Q: The design is a nanobody against an anti-anti-sigma factor from Silvimonas.

Target: MQAILELAQPVAHIRLAGHFTWEGQRSFRQVTQDMLGHADIEAIHFDLARVESMDSTALGMLLLLHERAPGRAIVLHGLRADIREMVDIANTGGIFELR

Starting nanobody: QVQLVESGGGLVQAGGSLRLSCAASGRTDGVKATGWFRQAQGKEREFVATINENGTIIYYTNSVKGRFTISRDDATNTVYLQMNSLKPEDTAIYYCAATLNGNSYYWRGKGAYDYWGQGTQVTVSS

Backbone model:
């Protein structure tokens, strides 16, 4: 999986491409840990339009990011319809904003 | 030692586009990020954009976000700045810079950069 952080404070944009699974954990952590080092982030926008697959490991990584970034909005963009339905089921309490 | 050569500057009308290139040579394996700064006449050199060694971390100054895109080509060891929707206030000498500092917190400050190009003039007429 490829992950790219584009930061223009107070918004972080993260583009993901490929298979958002266990094998994507290093790239996800690299960009999210860099982003969390900056104090002035109010919102995190994920562009997922190029994500070909997503599993429960990926959901766990997003949930962990939510715990580590309290008070910051997490917005998920461009999910393919079948992946979006899976995320909707896991998005108990509206932790993520789906667009 | 790292050598940086900028190209692609010139005169363009407002609303136009230019693409700057920064070709790096020498011992580039220690470079952690490459970026662009600019200096308008009578002003201090200011941060524009930077990209890390593998293209996964990108910073922009707010005034260029959405208009400028920084990218890299690893095969040619070249960093690009695509400048769209140019405004007269974008007129400056644009400098390519490279840093050995792996801490991205400092990459928006000119003091973090160890190597500099000679600059290329960009002039945007109204």
């Amino acid at each position: 999986m490829q992950a790219i952080l584009e930061l223009a404070q107070p918004v972080a944009h993260i583009r993901l491409a490929g298979h958002f699974t266990w094998e994507g954990q290093r790239s996800f952590r690299q960009v999210t840990q860099d982003m969390l080092g900056h104090a002035d982030i109010e919102a995190i926008h994920f562009d997922l339009a190029r994500v070909e697959s997503m599993d429960s490991t990926a959901l766990g990584m997003l949930l962990l990011l939510h715990e580590r970034a309290p008070g910051r909005a997490i917005v998920l963009h461009g999910l393919r319809a079948d992946i979006r339905e899976m995320v909707d089921i896991a998005n108990t309490g509206g932790i993520f904003e789906l667009r | 030692q790292v050598q940086l050569v900028e190209s692609g500057g010139g005169l363009v009308q407002a609303g136009g586009s230019l693409r700057l290139s920064c070709a790096a040579s020498g011992r580039t394996d220690g470079v952690k990020a490459t970026g662009w700064f600019r200096q308008a006449q009578g002003k201090e050199r200011e941060f524009v954009a930077t990209i890390n060694e593998n293209g996964t971390i990108i910073y922009y100054t707010n005034s260029v976000k959405g208009r400028f895109t920084i990218s890299r080509d690893d095969a040619t060891n070249t960093v690009y700045l695509q400048m769209n929707s140019l405004k007269p206030e974008d007129t400056a000498i644009y400098y390519c810079a490279a840093t050995l500092n792996g801490n991205s917190y400092y990459w928006r400050g000119k003091g973090a950069y160890d190597y500099w190009g000679q600059g290329t003039q960009v002039t945007v007429s109204s």

How does it sit?

A: All structures and outcomes here are computed, and none has been measured. Numbering runs sequentially along each chain, without an antibody scheme. The nanobody's T56 and I58 in CDR2, with framework Y60, form backbone hydrogen bonds to the target's strand at L5 and L7. Its I57 and Y59 reach toward a target helix, and CDR3 adds hydrogen bonds through S104 and R108.

Q: What does I to A at position 58 do?

A: Predicted affinity decreases sharply. Besides its backbone bonds to the target's L5 and L7, I58 rests against the target's E6. The variant has no reliable pose. Alanine could make the same backbone bonds, so the missing side-chain bulk probably matters.

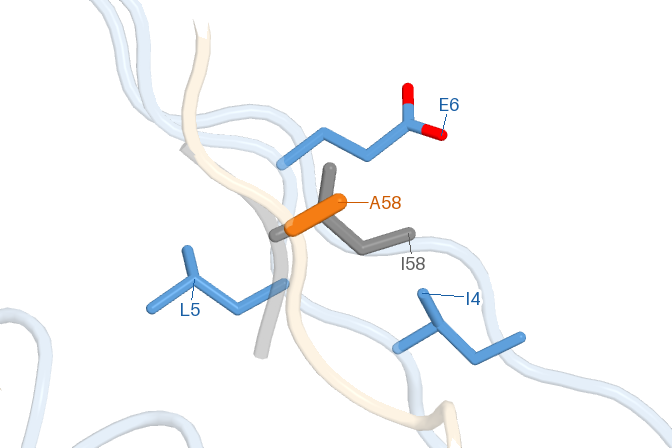
I to A at position 58, overlaid on the earlier pose near target I4, L5 and E6, with the old side chain gray, the new one orange and target residues blue. Only one of the repeated predictions is pictured each time, with dashes for its possible hydrogen bonds; the description keeps to bonds found in a majority of the models.

Q: And R to T at position 108?

A: It scores below the incumbent, still the starting design. R108 in CDR3 hydrogen-bonds to the target's Q9. Threonine may be too short to reach, though its placement is uncertain.

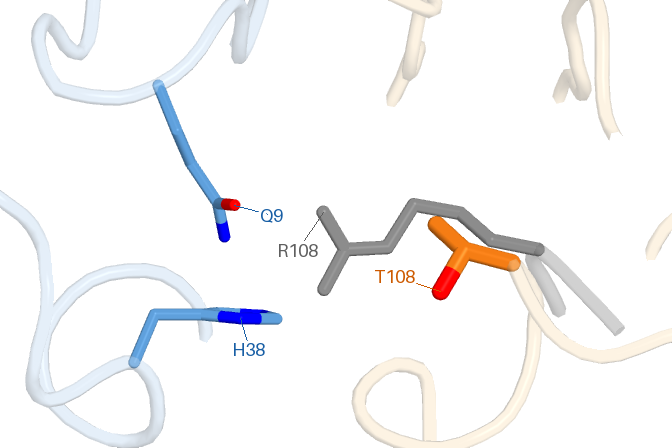
R to T at position 108, with target Q9 and H38.

Q: How about I to V at position 58?

A: This is predicted to weaken binding greatly, and no dependable pose emerges. Valine keeps isoleucine's branching and suits strands well. Since both it and alanine fall short, the position seems to need isoleucine's full length, perhaps to cover the target's E6.

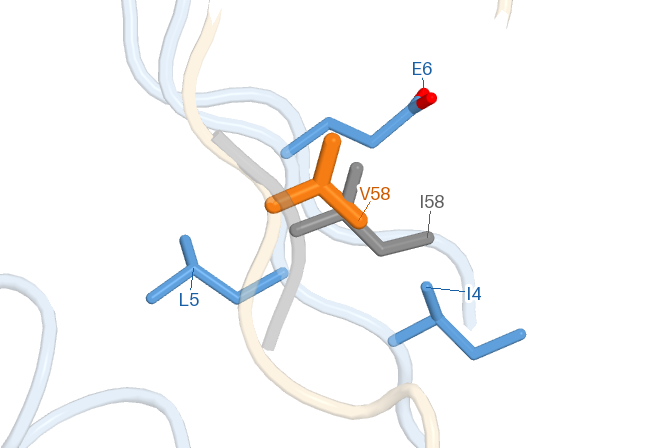
I to V at position 58, with target I4, L5 and E6.

Q: What happens with I to Y at position 57, Y to K at 59 and R to N at 108?

A: The variant scores far below the incumbent. I57 lies against the target's L5, V31 and D34, while Y59 touches target L7 and H38 and hydrogen-bonds to D34 and H38. Crowding at 57, a lost ring at 59 or shorter reach at 108 could each contribute, but the new contacts are unresolved.

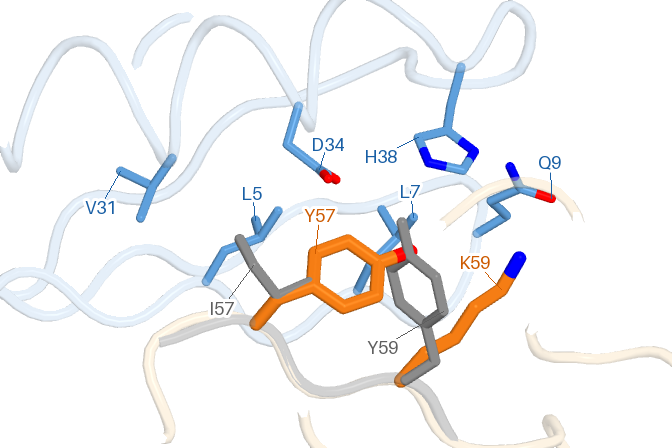
Y to K at position 59 and I to Y at 57, overlaid on the earlier pose near target L5, L7, Q9, V31, D34 and H38.

Q: What about G to Q at position 55?

A: Predicted affinity decreases steeply, leaving no trustworthy pose. G55 in CDR2 only grazes the target's I4, so contacts explain little. Glycine permits backbone angles that other residues resist, and the loop may need them.

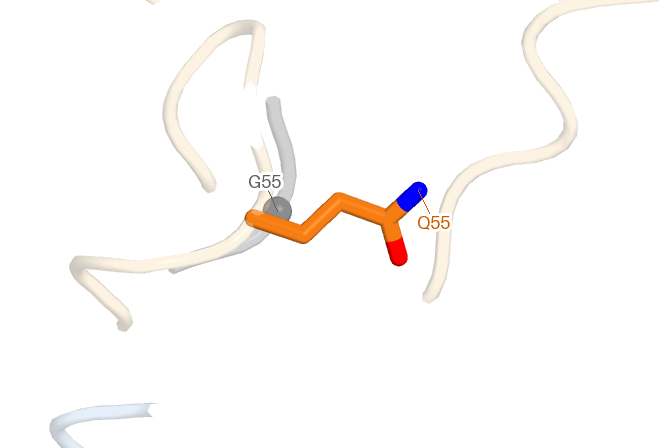
G to Q at position 55, overlaid on the earlier pose.

Q: And N to H at position 52?

A: Binding is predicted to weaken considerably. N52 has no lasting contact with the target, and the variant cannot be placed reliably. The contacts offer no explanation, though asparagine may help shape CDR2.

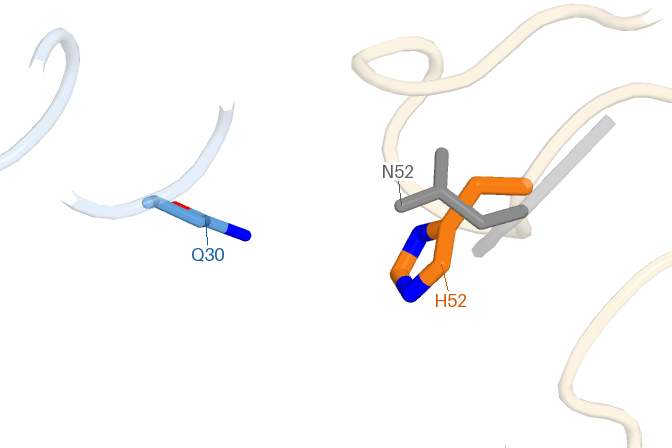
N to H at position 52, with target Q30.

Q: How does a variant fare with I to V at position 57, I to P at 58 and Y to W at 105?

A: It scores far below the incumbent, with its pose unsettled. Proline lacks the amide hydrogen used in strand pairing, making 58 a suspect. But the variant also trims I57 and enlarges Y105, which skims the target's H38 from CDR3, so the blame cannot be assigned.

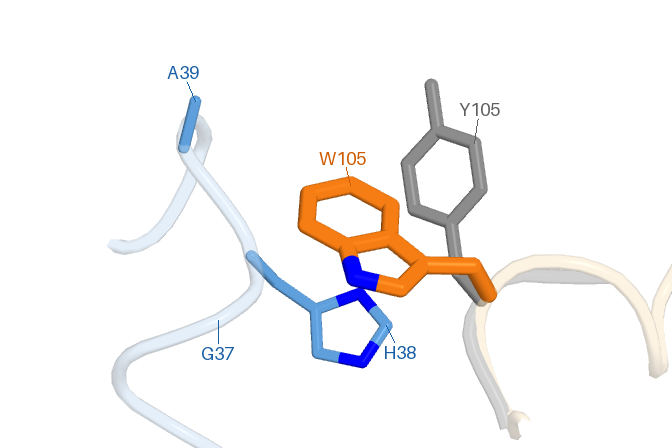
Y to W at position 105, overlaid on the earlier pose near target G37, H38 and A39.

Q: What does I to V at position 57 do alone?

A: Predicted affinity decreases, though less than with the triple swap. Valine plausibly fills less of the space among the target's L5, V31 and D34, but there is no firm pose to confirm that.

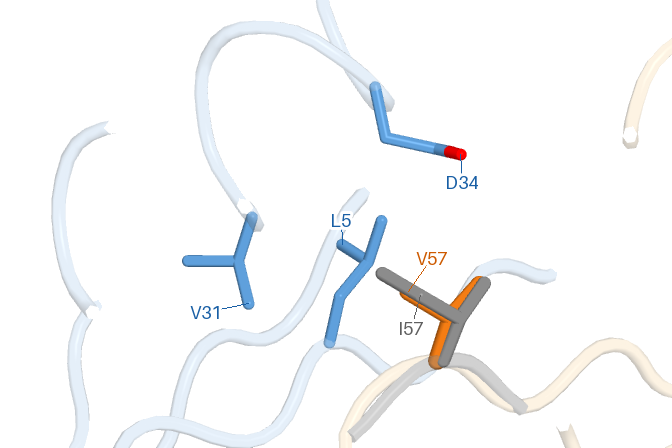
I to V at position 57, overlaid on the earlier pose near target L5, V31 and D34.

Q: And G to E at position 55?

A: The swap is predicted to weaken binding severely, again without a clear pose. Neutral glutamine and charged glutamate both do poorly at a position that hardly meets the target, which points to the loss of glycine more than to charge.

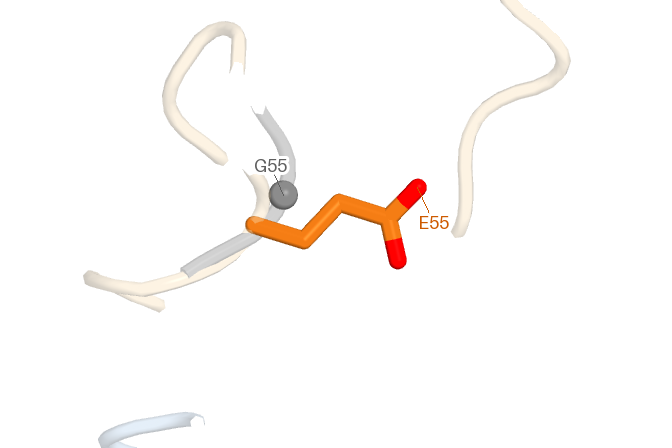
G to E at position 55, overlaid on the earlier pose.

Q: What about T to I at position 56?

A: Predicted affinity increases greatly, and this variant becomes the incumbent. I56 keeps threonine's backbone bond to the target's L5 and adds packing against Q30 on the target helix. Isoleucine is similarly branched but longer and nonpolar, which probably lets it lie along the glutamine's carbon chain.

Other contacts shift too. The nanobody's S104 now hydrogen-bonds to target H38 as well as D34, and its Y105 settles against that histidine. Y59 gives up its hydrogen bonds to target D34 and H38 and makes one to Q9. R108 forms a salt bridge with target D40, and I57 packs only against target D34.

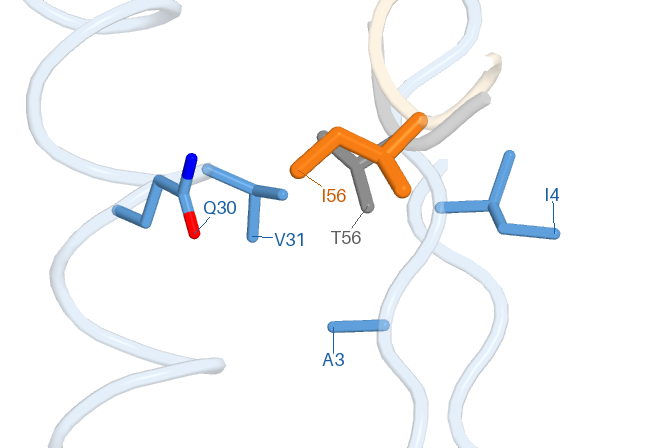
T to I at position 56, with target A3, I4, Q30 and V31.

Q: From there, what comes of I to V at position 56, I to F at 58 and Y to Q at 59?

A: The result scores far below the new incumbent and has no reliable pose. The swaps alter the side chains that meet the target's Q30, its E6, and its L7, Q9 and H38, respectively. Any of them could spoil the fit along the strand.

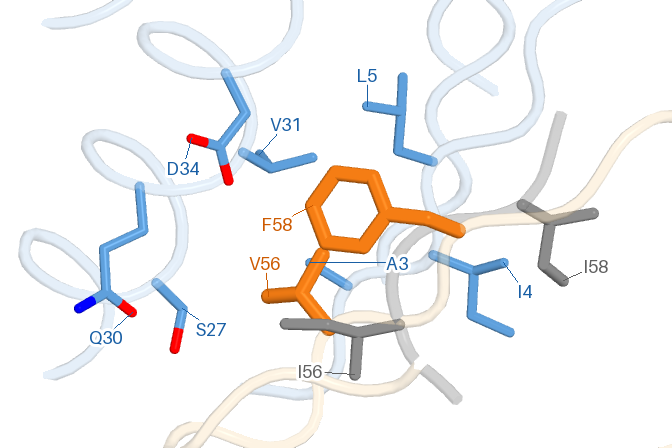
I to V at position 56 and I to F at 58, with target A3, I4, L5, S27, Q30, V31 and D34.

Q: How about I to L at position 57, Y to D at 105 and R to S at 108?

A: A large decrease in affinity is predicted. Leucine changes the shape facing the target's D34, aspartate replaces the ring against target H38, and serine cannot form a salt bridge with target D40. More negative charge near those target aspartates may hurt, but the pose is uncertain and the effects are inseparable.

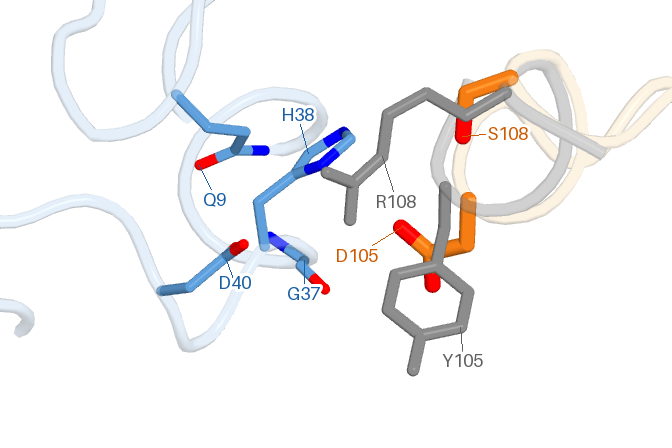
Y to D at position 105 and R to S at 108, overlaid on the earlier pose near target Q9, G37, H38 and D40.

Q: And A to E at position 112?

A: It is predicted to weaken binding markedly. A112 in CDR3 makes no consistent target contact, and the variant has no dependable placement, so contacts leave this unexplained. A larger, charged residue might disturb the loop's fold.

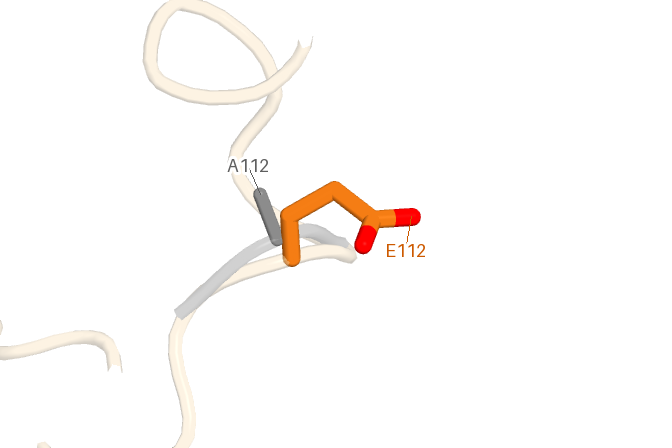
A to E at position 112, overlaid on the earlier pose.

Q: What does S to N at position 104 do?

A: Predicted affinity decreases sharply. The small hydroxyl of S104 hydrogen-bonds to the target's D34 and H38. Asparagine is polar too, but its bulkier amide may not fit the same spot, and its own contacts cannot be read with confidence.

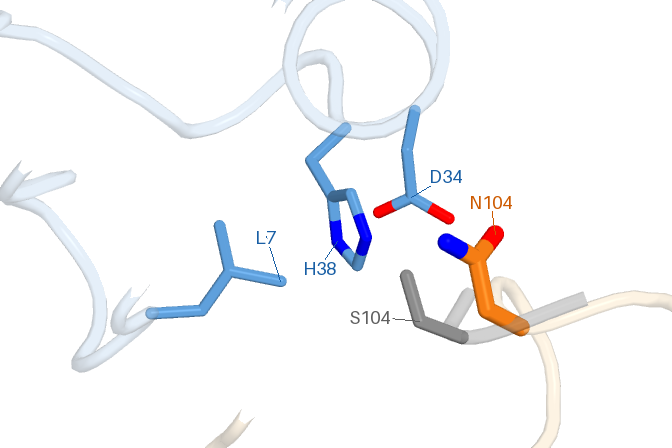
S to N at position 104, overlaid on the earlier pose near target L7, D34 and H38.

Q: What about I to V at position 57, Y to L at 59 and R to E at 108?

A: This scores far below the incumbent, with no settled pose. Valine at 57 was already unfavorable in the starting design. Leucine cannot supply Y59's hydrogen bond to the target's Q9, and glutamate could repel the target's D40. Their separate shares are unknown.

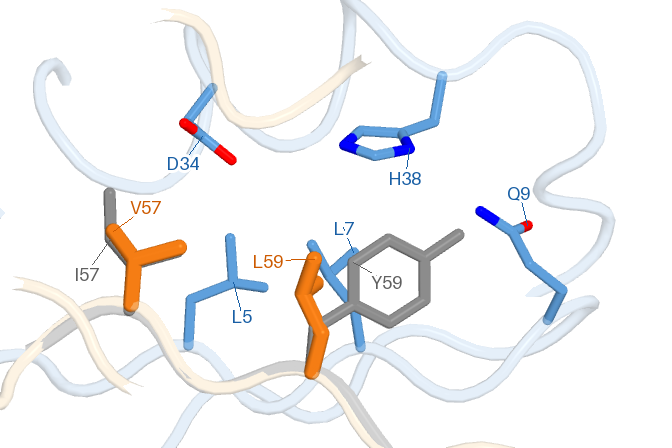
Y to L at position 59 and I to V at 57, overlaid on the earlier pose near target L5, L7, Q9, D34 and H38.

Q: And G to E at position 55, I to L at 57 and I to V at 58?

A: Binding is predicted to weaken greatly, and the pose is again doubtful. The swaps at 55 and 58 were each costly alone in the starting design, so this says little about leucine facing the target's D34.

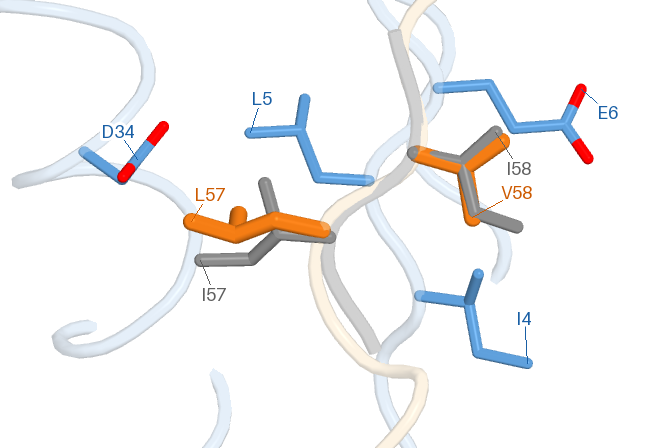
I to L at position 57 and I to V at 58, overlaid on the earlier pose near target I4, L5, E6 and D34.

Q: What happens with G to S at position 30, N to L at 54 and Y to V at 105?

A: Predicted affinity increases, and all three swaps carry forward. The nanobody's position 30, in CDR1, has no steady hold on the target before or after, and L54, like N54, only brushes the target's Q30. V105 packs against target G37 as well as H38, where tyrosine met just H38. A compact side chain may nestle closer to the helix end, but no variant isolates that swap.

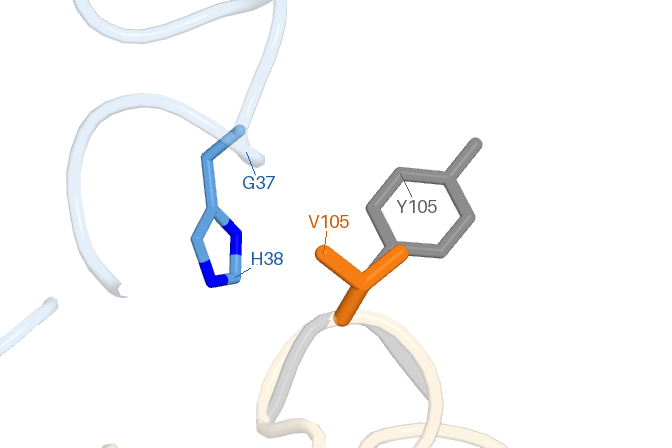
Y to V at position 105, with target G37 and H38.

Q: Which design is best overall?

A: That one, with S30, L54, I56 and V105. It scores far above the start, and its interface is predicted with confidence.

Final nanobody: QVQLVESGGGLVQAGGSLRLSCAASGRTDSVKATGWFRQAQGKEREFVATINELGIIIYYTNSVKGRFTISRDDATNTVYLQMNSLKPEDTAIYYCAATLNGNSVYWRGKGAYDYWGQGTQVTVSS

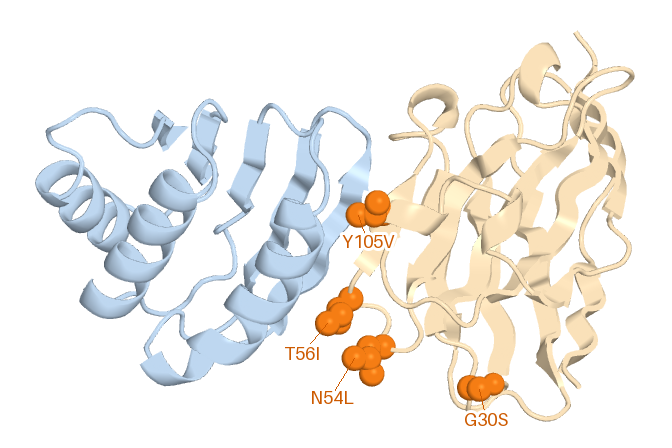
The final complex, with the target pale blue, the nanobody pale orange and the side chains that differ from the start as orange spheres.

Q: What does this target want from a binder?

A: The predictions favor a strand pairing with the target's L5 and L7 through binder positions 56, 58 and 60. Isoleucine suits 56 against target Q30, the clearest single gain, as well as 57 against D34 and 58 against E6. The binder's Y59 covers target L7, Q9 and H38, though it is never swapped alone. In the framework, N62 bonds to the backbone of target Q9, and K65 meets target A8 and H13.

In CDR3, they favor a small hydroxyl at 104 for target D34 and H38 and, tentatively, a compact nonpolar residue at 105 for G37 and H38. Arginine is preferred to threonine at 108, although it is not among the final design's interface contacts.

They disfavor shortening the binder's I57 or I58 and enlarging S104. They also disfavor the swaps tried at its N52, G55 and A112, which have little target contact but may support the loops.